Engineer: The target is the Halobacterial output domain-containing protein from Natrialbaceae, and the binder is a nanobody.
Target sequence: MANGGDTADTSIRTATSQAVVEAVATAEGIPPAELCPPEYEPLHDVIDPEALDALFAPRSHGGPRPGGTVTFTYCGYDVTVETDGTVRLE
Starting nanobody: QVQLQESGGGLVQAGGSLRLSCAASGSISSNNAMGWYRQAPGKQREFVAISIGRGIAIAGSVKGRFTISRDNAKNTVYLQMNSLEPEDTAVYYCNVFRSSRDYWGQGTQVTVSA

Folding the sequences together gives this model.
């Protein structure tokens, strides 16, 4: 009996960098794939996506996220990534 | 190969200020994450403030008191620590994140007395 075994990979593990792209794309009213040059600056021109993801990665054995925030300007938004991983745009 | 040279640690009274410096030697780009972590006795190492490209990560416990700045021409990051509290006492480690690897300094002791 397969209760969602084919969906074992949950979207809740979305990398922080991808969550930022998705939040901005949503605010712009476009799919994330359309958040691209030349109309939009790529995230990697603003902040190292691997470093951002590593900062919020779970510590050993899935420990809690670090207690801090990340702030930067991207695509005209003031982006804040909160301590729980929530992305806020202003 | 990245080598990190820290300076600026020491003993300071509560309410005081201290400025840490960390110079990186070797090949790093301005987009590499570079900044500070700390570890108090008996606690896990935690990030403090990190310069990531044009962005800044700052720990909630030090927001508004600590400021990070970076001189990319010198591959140097600075941590200005104001309004220091005894709970800020820790070994402060410089860190560079490059090519999915962490590079660490030897650490510098910061001690805040009541």
């Amino acid at each position: 009996m397969a209760n969602g075994g084919d969906t074992a990979d949950t979207s809740i593990r979305t990398a922080t960098s991808q969550a930022v792209v998705e939040a901005v794309a949503t605010a712009e009213g476009i799919p994330p794939a359309e958040l691209c040059p030349p109309e939009y600056e790529p995230l990697h021109d603003v902040i190292d996506p691997e470093a951002l993801d590593a900062l919020f990665a779970p510590r050993s054995h899935g420990g809690p996220r670090p207690g801090g925030t990340v702030t930067f300007t991207y695509c005209g938004y003031d982006v804040t990534v909160e301590t729980d991983g929530t992305v806020r745009l202003e | 190969q990245v080598q990190l040279q820290e300076s600026g640690g020491g003993l300071v009274q509560a309410g005081g200020s201290l400025r840490l410096s960390c110079a990186a030697s070797g090949s790093i780009s301005s987009n590499n994450a570079m900044g500070w972590y700390r570890q108090a006795p008996g606690k896990q190492r935690e990030f403090v403030a990190i310069s990531i490209g044009r962005g800044i990560a700052i720990a909630g416990s030090v927001k508004g008191r600590f400021t990070i700045s970076r001189d990319n021409a010198k591959n140097t990051v600075y941590l200005q620590m104001n309004s220091l509290e005894p709970e800020d006492t820790a070994v402060y480690y410089c860190n560079v994140f490059r090519s999915s690897r962490d590079y660490w300094g030897q650490g510098t002791q910061v001690t805040v007395s009541a």

Analyst: Every structure and every verdict on binding here is computed; none of it has been measured.

Engineer: Take F97L first, in CDR3 of the binder, numbering each chain sequentially. What happens when that aromatic ring becomes a smaller aliphatic chain?

Analyst: F97L is predicted to bind more weakly, so the start remains the current lead. The binder's F97 rests against E50, A51 and A54 on a target helix. With L97 the model cannot place the interface reliably, so no replacement contacts can be read. One inference is that leucine, smaller and without a ring, fills this helical surface less well.

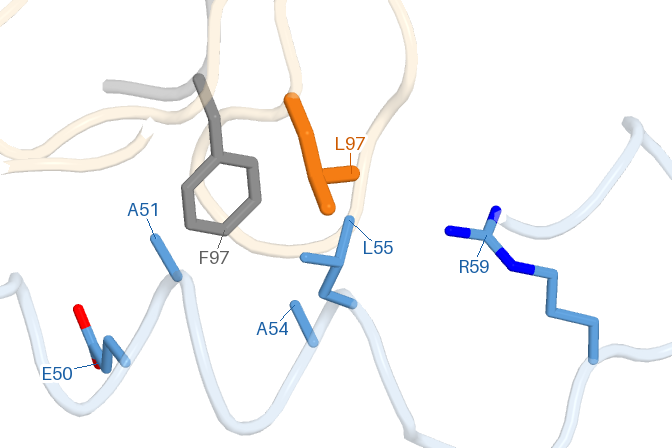
Close-up of F97L, with the old side chain in gray, the new one in orange and the target's E50, A51, A54, L55 and R59 in blue. Dashes in these pictures mark polar contacts in a single prediction; the text counts only contacts that most of the models share.

Engineer: Now a combined candidate on the same lead: R54G+G55D in CDR2, plus F97Y+S100K in CDR3.

Analyst: The modelled interaction gets much weaker, and the lead is unchanged. Before the change, the binder's R54 hydrogen-bonds to the backbone of the target's D45 and pairs backbone to backbone with V46. G55 lightly touches V46, I47, T71 and F72, F97 lies against the helix, and S100 hydrogen-bonds to E50. None of these contacts can be traced with confidence afterwards. Four mutations arrive together, so the loss can't be assigned to any one of them.

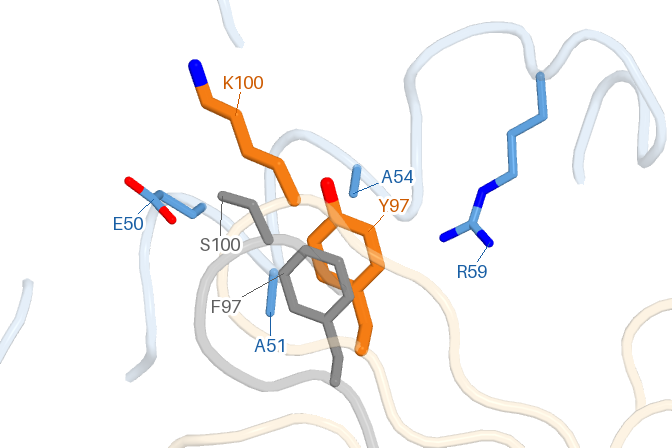
Close-up of F97Y+S100K, with the target's E50, A51, A54 and R59.

Engineer: What about G55I alone, giving that CDR2 glycine a branched, greasy side chain?

Analyst: It is predicted to bind much more weakly, and the lead stands. G55 has only slight contact with the target's V46, I47, T71 and F72, and the isoleucine version has no dependable placement. The likely problem is size: glycine has no side chain, and isoleucine may be too bulky for the space.

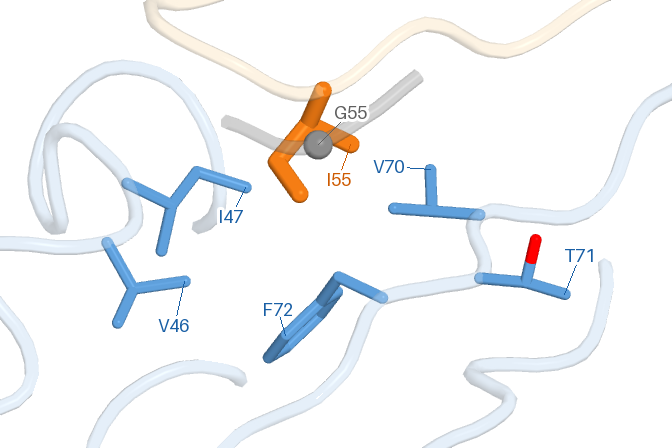
Close-up of G55I, with the target's V46, I47, V70, T71 and F72.

Engineer: Next door, R54N swaps a long, charged side chain for a short, neutral one.

Analyst: This candidate is predicted to bind more tightly, and R54N is carried forward. The binder's position 54 keeps its backbone pairing with the target's V46. Its side chain gives up the backbone of D45 and hydrogen-bonds to the backbone of T73 instead. In CDR1, N31 also gains a hydrogen bond to the backbone of H44. A compact polar group probably suits this spot better than a long charged one.

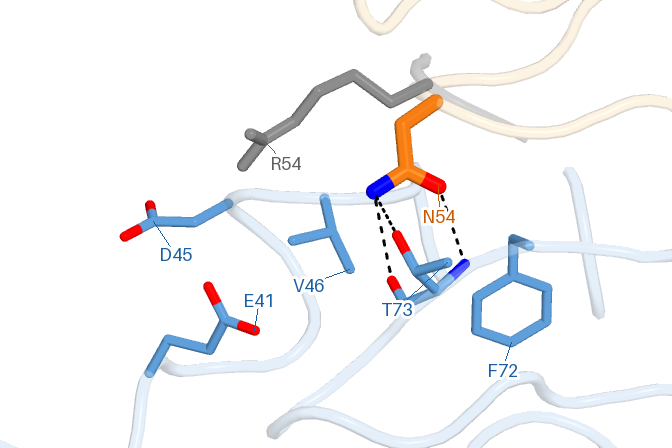
Close-up of R54N, with the target's E41, D45, V46, F72 and T73.

Engineer: With N54 in place, try A57G, which removes a single methyl group in CDR2.

Analyst: The modelled interaction gets stronger, so A57G joins the current lead. Yet the contacts hardly account for it: A57 grazes the target's L55, T69 and V70, while G57 grazes only T69 and V70. Perhaps the smaller residue simply leaves more room where the two chains run close.

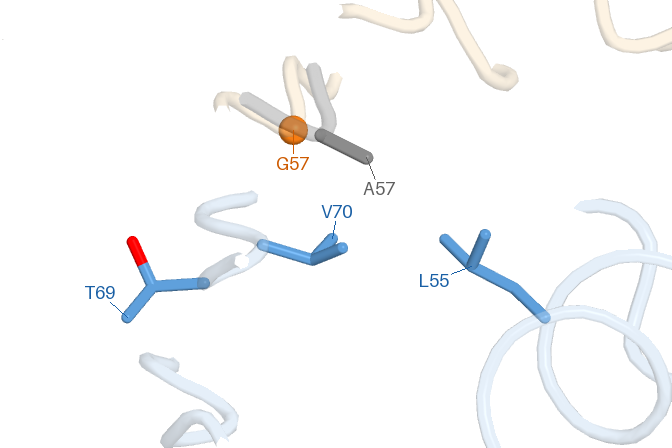
Close-up of A57G, with the target's L55, T69 and V70.

Engineer: Then test the opposite direction at that position, G57V.

Analyst: G57V is predicted to bind much more weakly, and glycine stays. The light touch on the target's T69 and V70 gives way to a model with no trustworthy arrangement. Valine is larger than either glycine or alanine, which suggests that bulk is the trouble here.

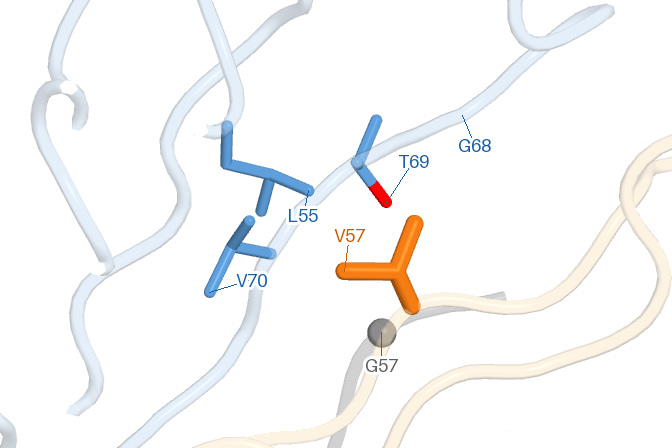
Close-up of G57V, with the target's L55, G68, T69 and V70.

Engineer: Consider I58Y+D102E on the current lead, one mutation in CDR2 and one in CDR3.

Analyst: Predicted binding is essentially unchanged, and neither mutation is adopted. The binder's position 58 pairs with the target's T69 through backbone atoms on both sides, and that pairing survives the switch to tyrosine. Position 102 has no lasting contact with the target as either aspartate or glutamate. A bond that doesn't use the side chain may well tolerate a new one.

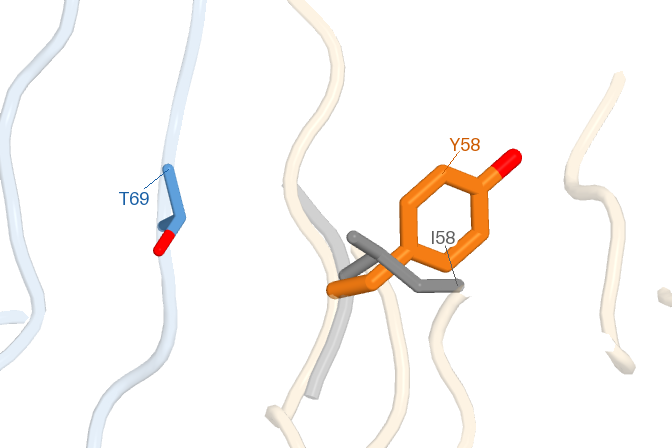
Close-up of I58Y, with the target's T69.

Engineer: Back to position 54: N54D is nearly the same shape, but negatively charged.

Analyst: The modelled interaction becomes much weaker, so N54 remains. D54 still pairs with the backbone of the target's V46, but the side-chain hydrogen bond to the backbone of T73 is gone. It seems the neutral amide matters here, and a negative charge is a poor substitute.

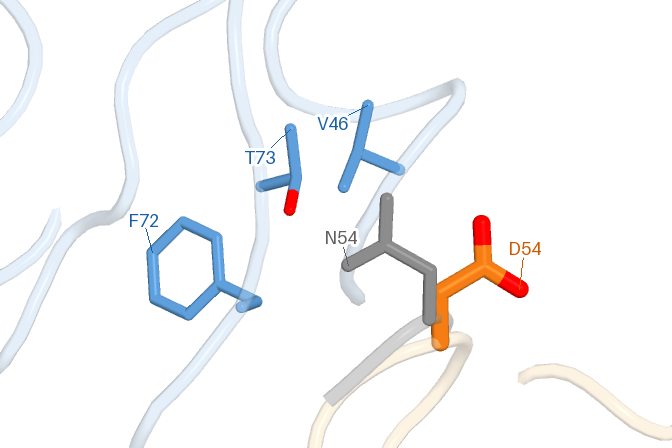
Close-up of N54D, with the target's V46, F72 and T73.

Engineer: Here is a four-part candidate: I56Q+I58Y+A59T in CDR2, with D102E in CDR3.

Analyst: It is predicted to bind more tightly, and all four mutations enter the current lead. The binder's Q56 keeps the backbone pairing with the target's T71 and adds a side-chain hydrogen bond to it. Y58 still pairs with T69, and T59, where alanine only brushed G67 and G68, now hydrogen-bonds to the backbone of R65. N54 also gains packing against T73, while F47 loses its packing on G68. Added polar contacts may help, but the set must share the credit.

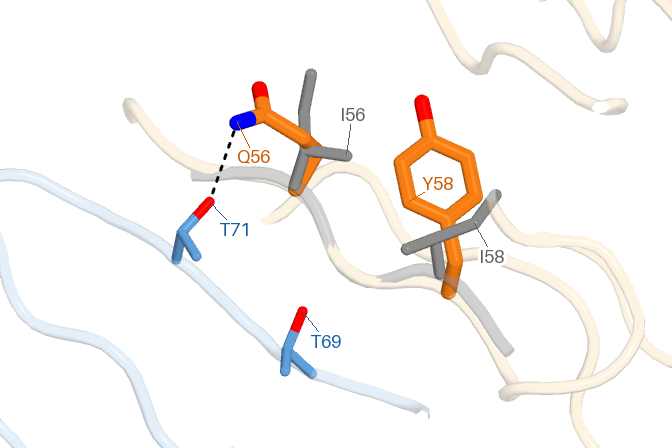
Close-up of I56Q+I58Y, with the target's T69 and T71.

Engineer: Does a larger aromatic work at the start of CDR2, with I50F?

Analyst: I50F is predicted to bind much more weakly, so isoleucine is kept. The contacts don't explain the drop, because both I50 and F50 pack against the target's L55. The bulkier ring may fit its surroundings less well, but that is only a guess.

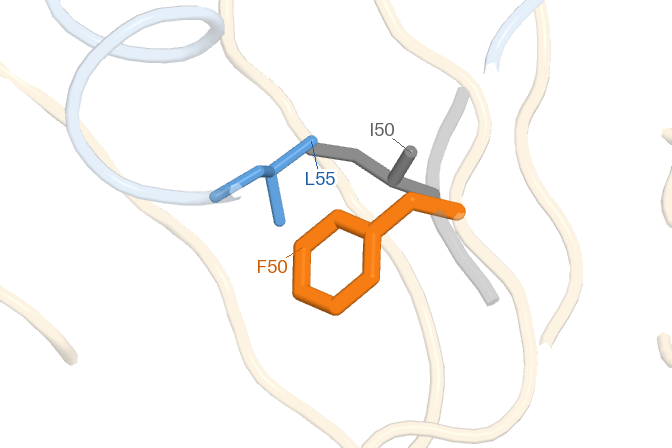
Close-up of I50F, with the target's L55.

Engineer: Now Q56T+G57L, a shorter polar residue beside a larger greasy one.

Analyst: The modelled interaction gets much weaker, and the lead is unchanged. L57 does gain packing on the target's P66, G68, T69 and V70, and N31 and N32 pick up contacts with I47 and D48. Against that, position 56 loses both hydrogen bonds to T71, N54 loses its V46 pairing and T73 packing, and F47 loses L55. Bulk at 57 may again be at fault, though this pair can't separate it from Q56T.

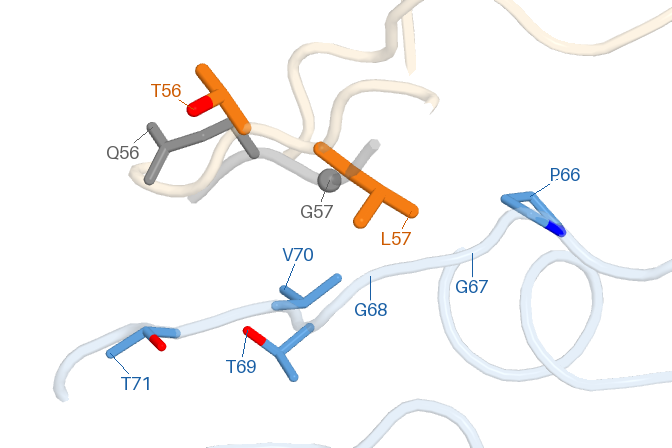
Close-up of Q56T+G57L, with the target's P66, G67, G68, T69, V70 and T71.

Engineer: G57T, alone, puts a small polar side chain at that position.

Analyst: It is predicted to bind much more weakly, leaving G57 in the lead. T57 packs on the target's V70, but the whole pose shifts. Q56 loses its backbone pairing with T71, F47 its packing on L55, and N54 its packing on T73, despite new contacts from N31 and N32 to I47 and D48. Even a modest side chain seems too large here.

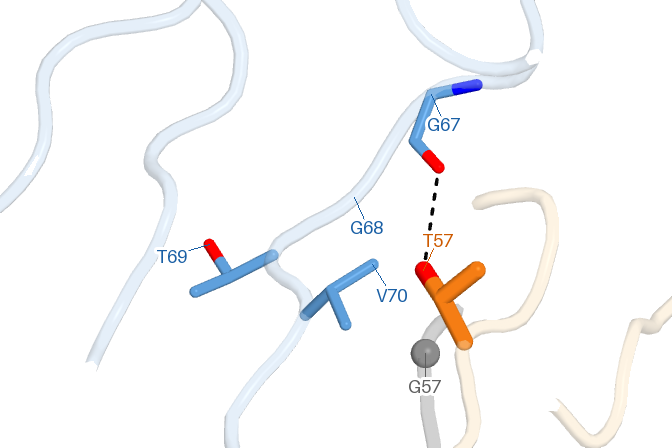
Close-up of G57T, with the target's G67, G68, T69 and V70.

Engineer: The lead has changed since F97L was first examined. How does that mutation fare on it now?

Analyst: F97L is predicted to bind much more weakly on this lead, and F97 stays. This time the pose can be read: L97 still packs on the target's A51 and A54 but no longer on E50. N54 also loses its packing on T73, while F47 regains G68. The larger aromatic side chain probably covers the helix better.

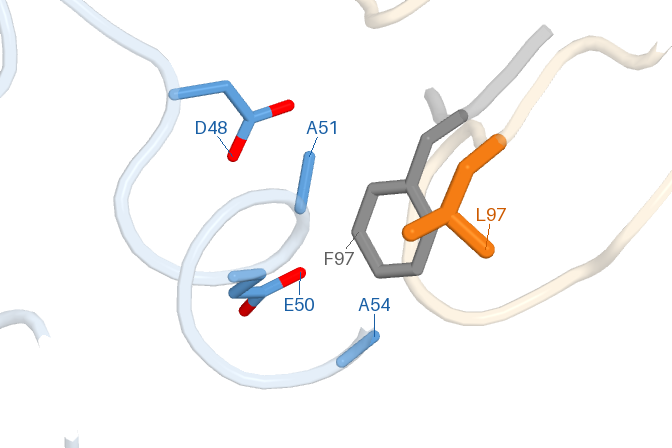
Close-up of F97L on the newer lead, with the target's D48, E50, A51 and A54.

Engineer: Would Q56I, restoring the original residue at 56, undo anything?

Analyst: Predicted binding stays about level, so Q56 is retained. I56 keeps the backbone pairing with the target's T71, and its own backbone makes another hydrogen bond to that residue in place of the glutamine side chain's. That replacement may be why polarity matters little here. It also suggests that I56Q was not the main source of the four-part candidate's gain.

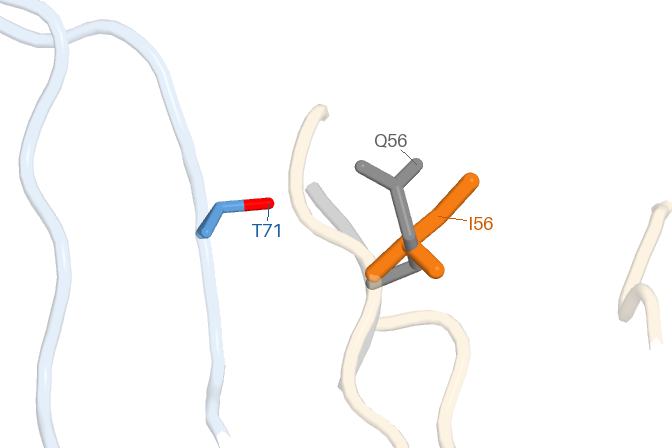
Close-up of Q56I, with the target's T71.

Engineer: And G55F, an aromatic ring at the other CDR2 glycine?

Analyst: The modelled interaction gets much weaker, and glycine stays. G55 only skims the target's T71 and F72, and with phenylalanine the model finds no arrangement it can support. As with isoleucine, excess size is the simplest reading.

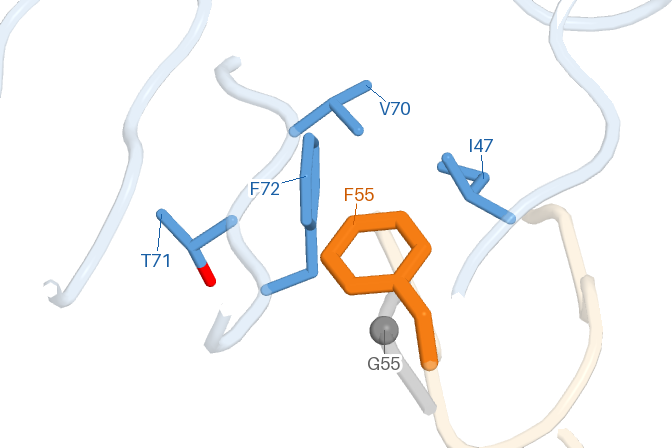
Close-up of G55F, with the target's I47, V70, T71 and F72.

Engineer: Consider N31Y+S99Q, in CDR1 and CDR3.

Analyst: This candidate is predicted to bind more tightly, and both mutations are carried forward. N31 has only light contact with the target's H44, D45 and D48, whereas Y31 packs on I47 and D48. Position 99 grazes E50 both before and after. The broad aromatic ring is the likelier contributor, but S99Q was never tested separately.

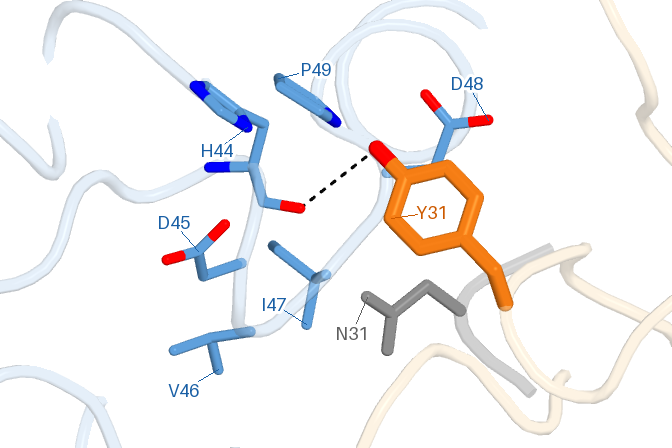
Close-up of N31Y, with the target's H44, D45, V46, I47, D48 and P49.

Engineer: Which design stands as the overall best, and how does it compare with the start?

Analyst: It is this last lead, carrying N31Y, R54N, I56Q, A57G, I58Y, A59T, S99Q and D102E. It is predicted to bind far more tightly than the start, with a confidently modelled interface.
Final nanobody: QVQLQESGGGLVQAGGSLRLSCAASGSISSYNAMGWYRQAPGKQREFVAISIGNGQGYTGSVKGRFTISRDNAKNTVYLQMNSLEPEDTAVYYCNVFRQSREYWGQGTQVTVSA

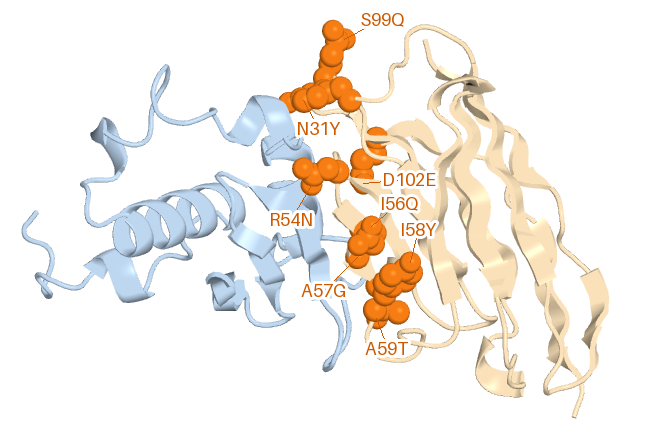
The whole final complex, with the target in pale blue, the binder in pale orange and the side chains that differ from the start as orange spheres.

Engineer: So what does this target want from a binder?

Analyst: The predictions favor an aromatic at 97 against the target's helix at E50, A51 and A54; leucine falls short on both leads tried. They also favor tyrosine at 31 over I47 and D48, though S99Q came with it.

In CDR2, position 54 calls for a short, neutral, polar side chain. Asparagine reaches the backbone of T73, while arginine is predicted to be weaker and aspartate much weaker. Positions 55 and 57 should stay glycine: every larger residue tried at 55 fared much worse, as did valine and threonine at 57, where even alanine trailed glycine. New packing does not rescue a bulky residue there.

Positions 56 and 58 mainly offer backbone pairing to T71 and T69. Glutamine or isoleucine serves at 56, and isoleucine or tyrosine appears to serve at 58. Threonine at 59 looks useful for its bond to the backbone of R65, but it was never isolated. Isoleucine is favored over phenylalanine at 50, for reasons the contacts don't show. S100 bonds to E50 and is worth keeping, although its only replacement, lysine, came with three other mutations.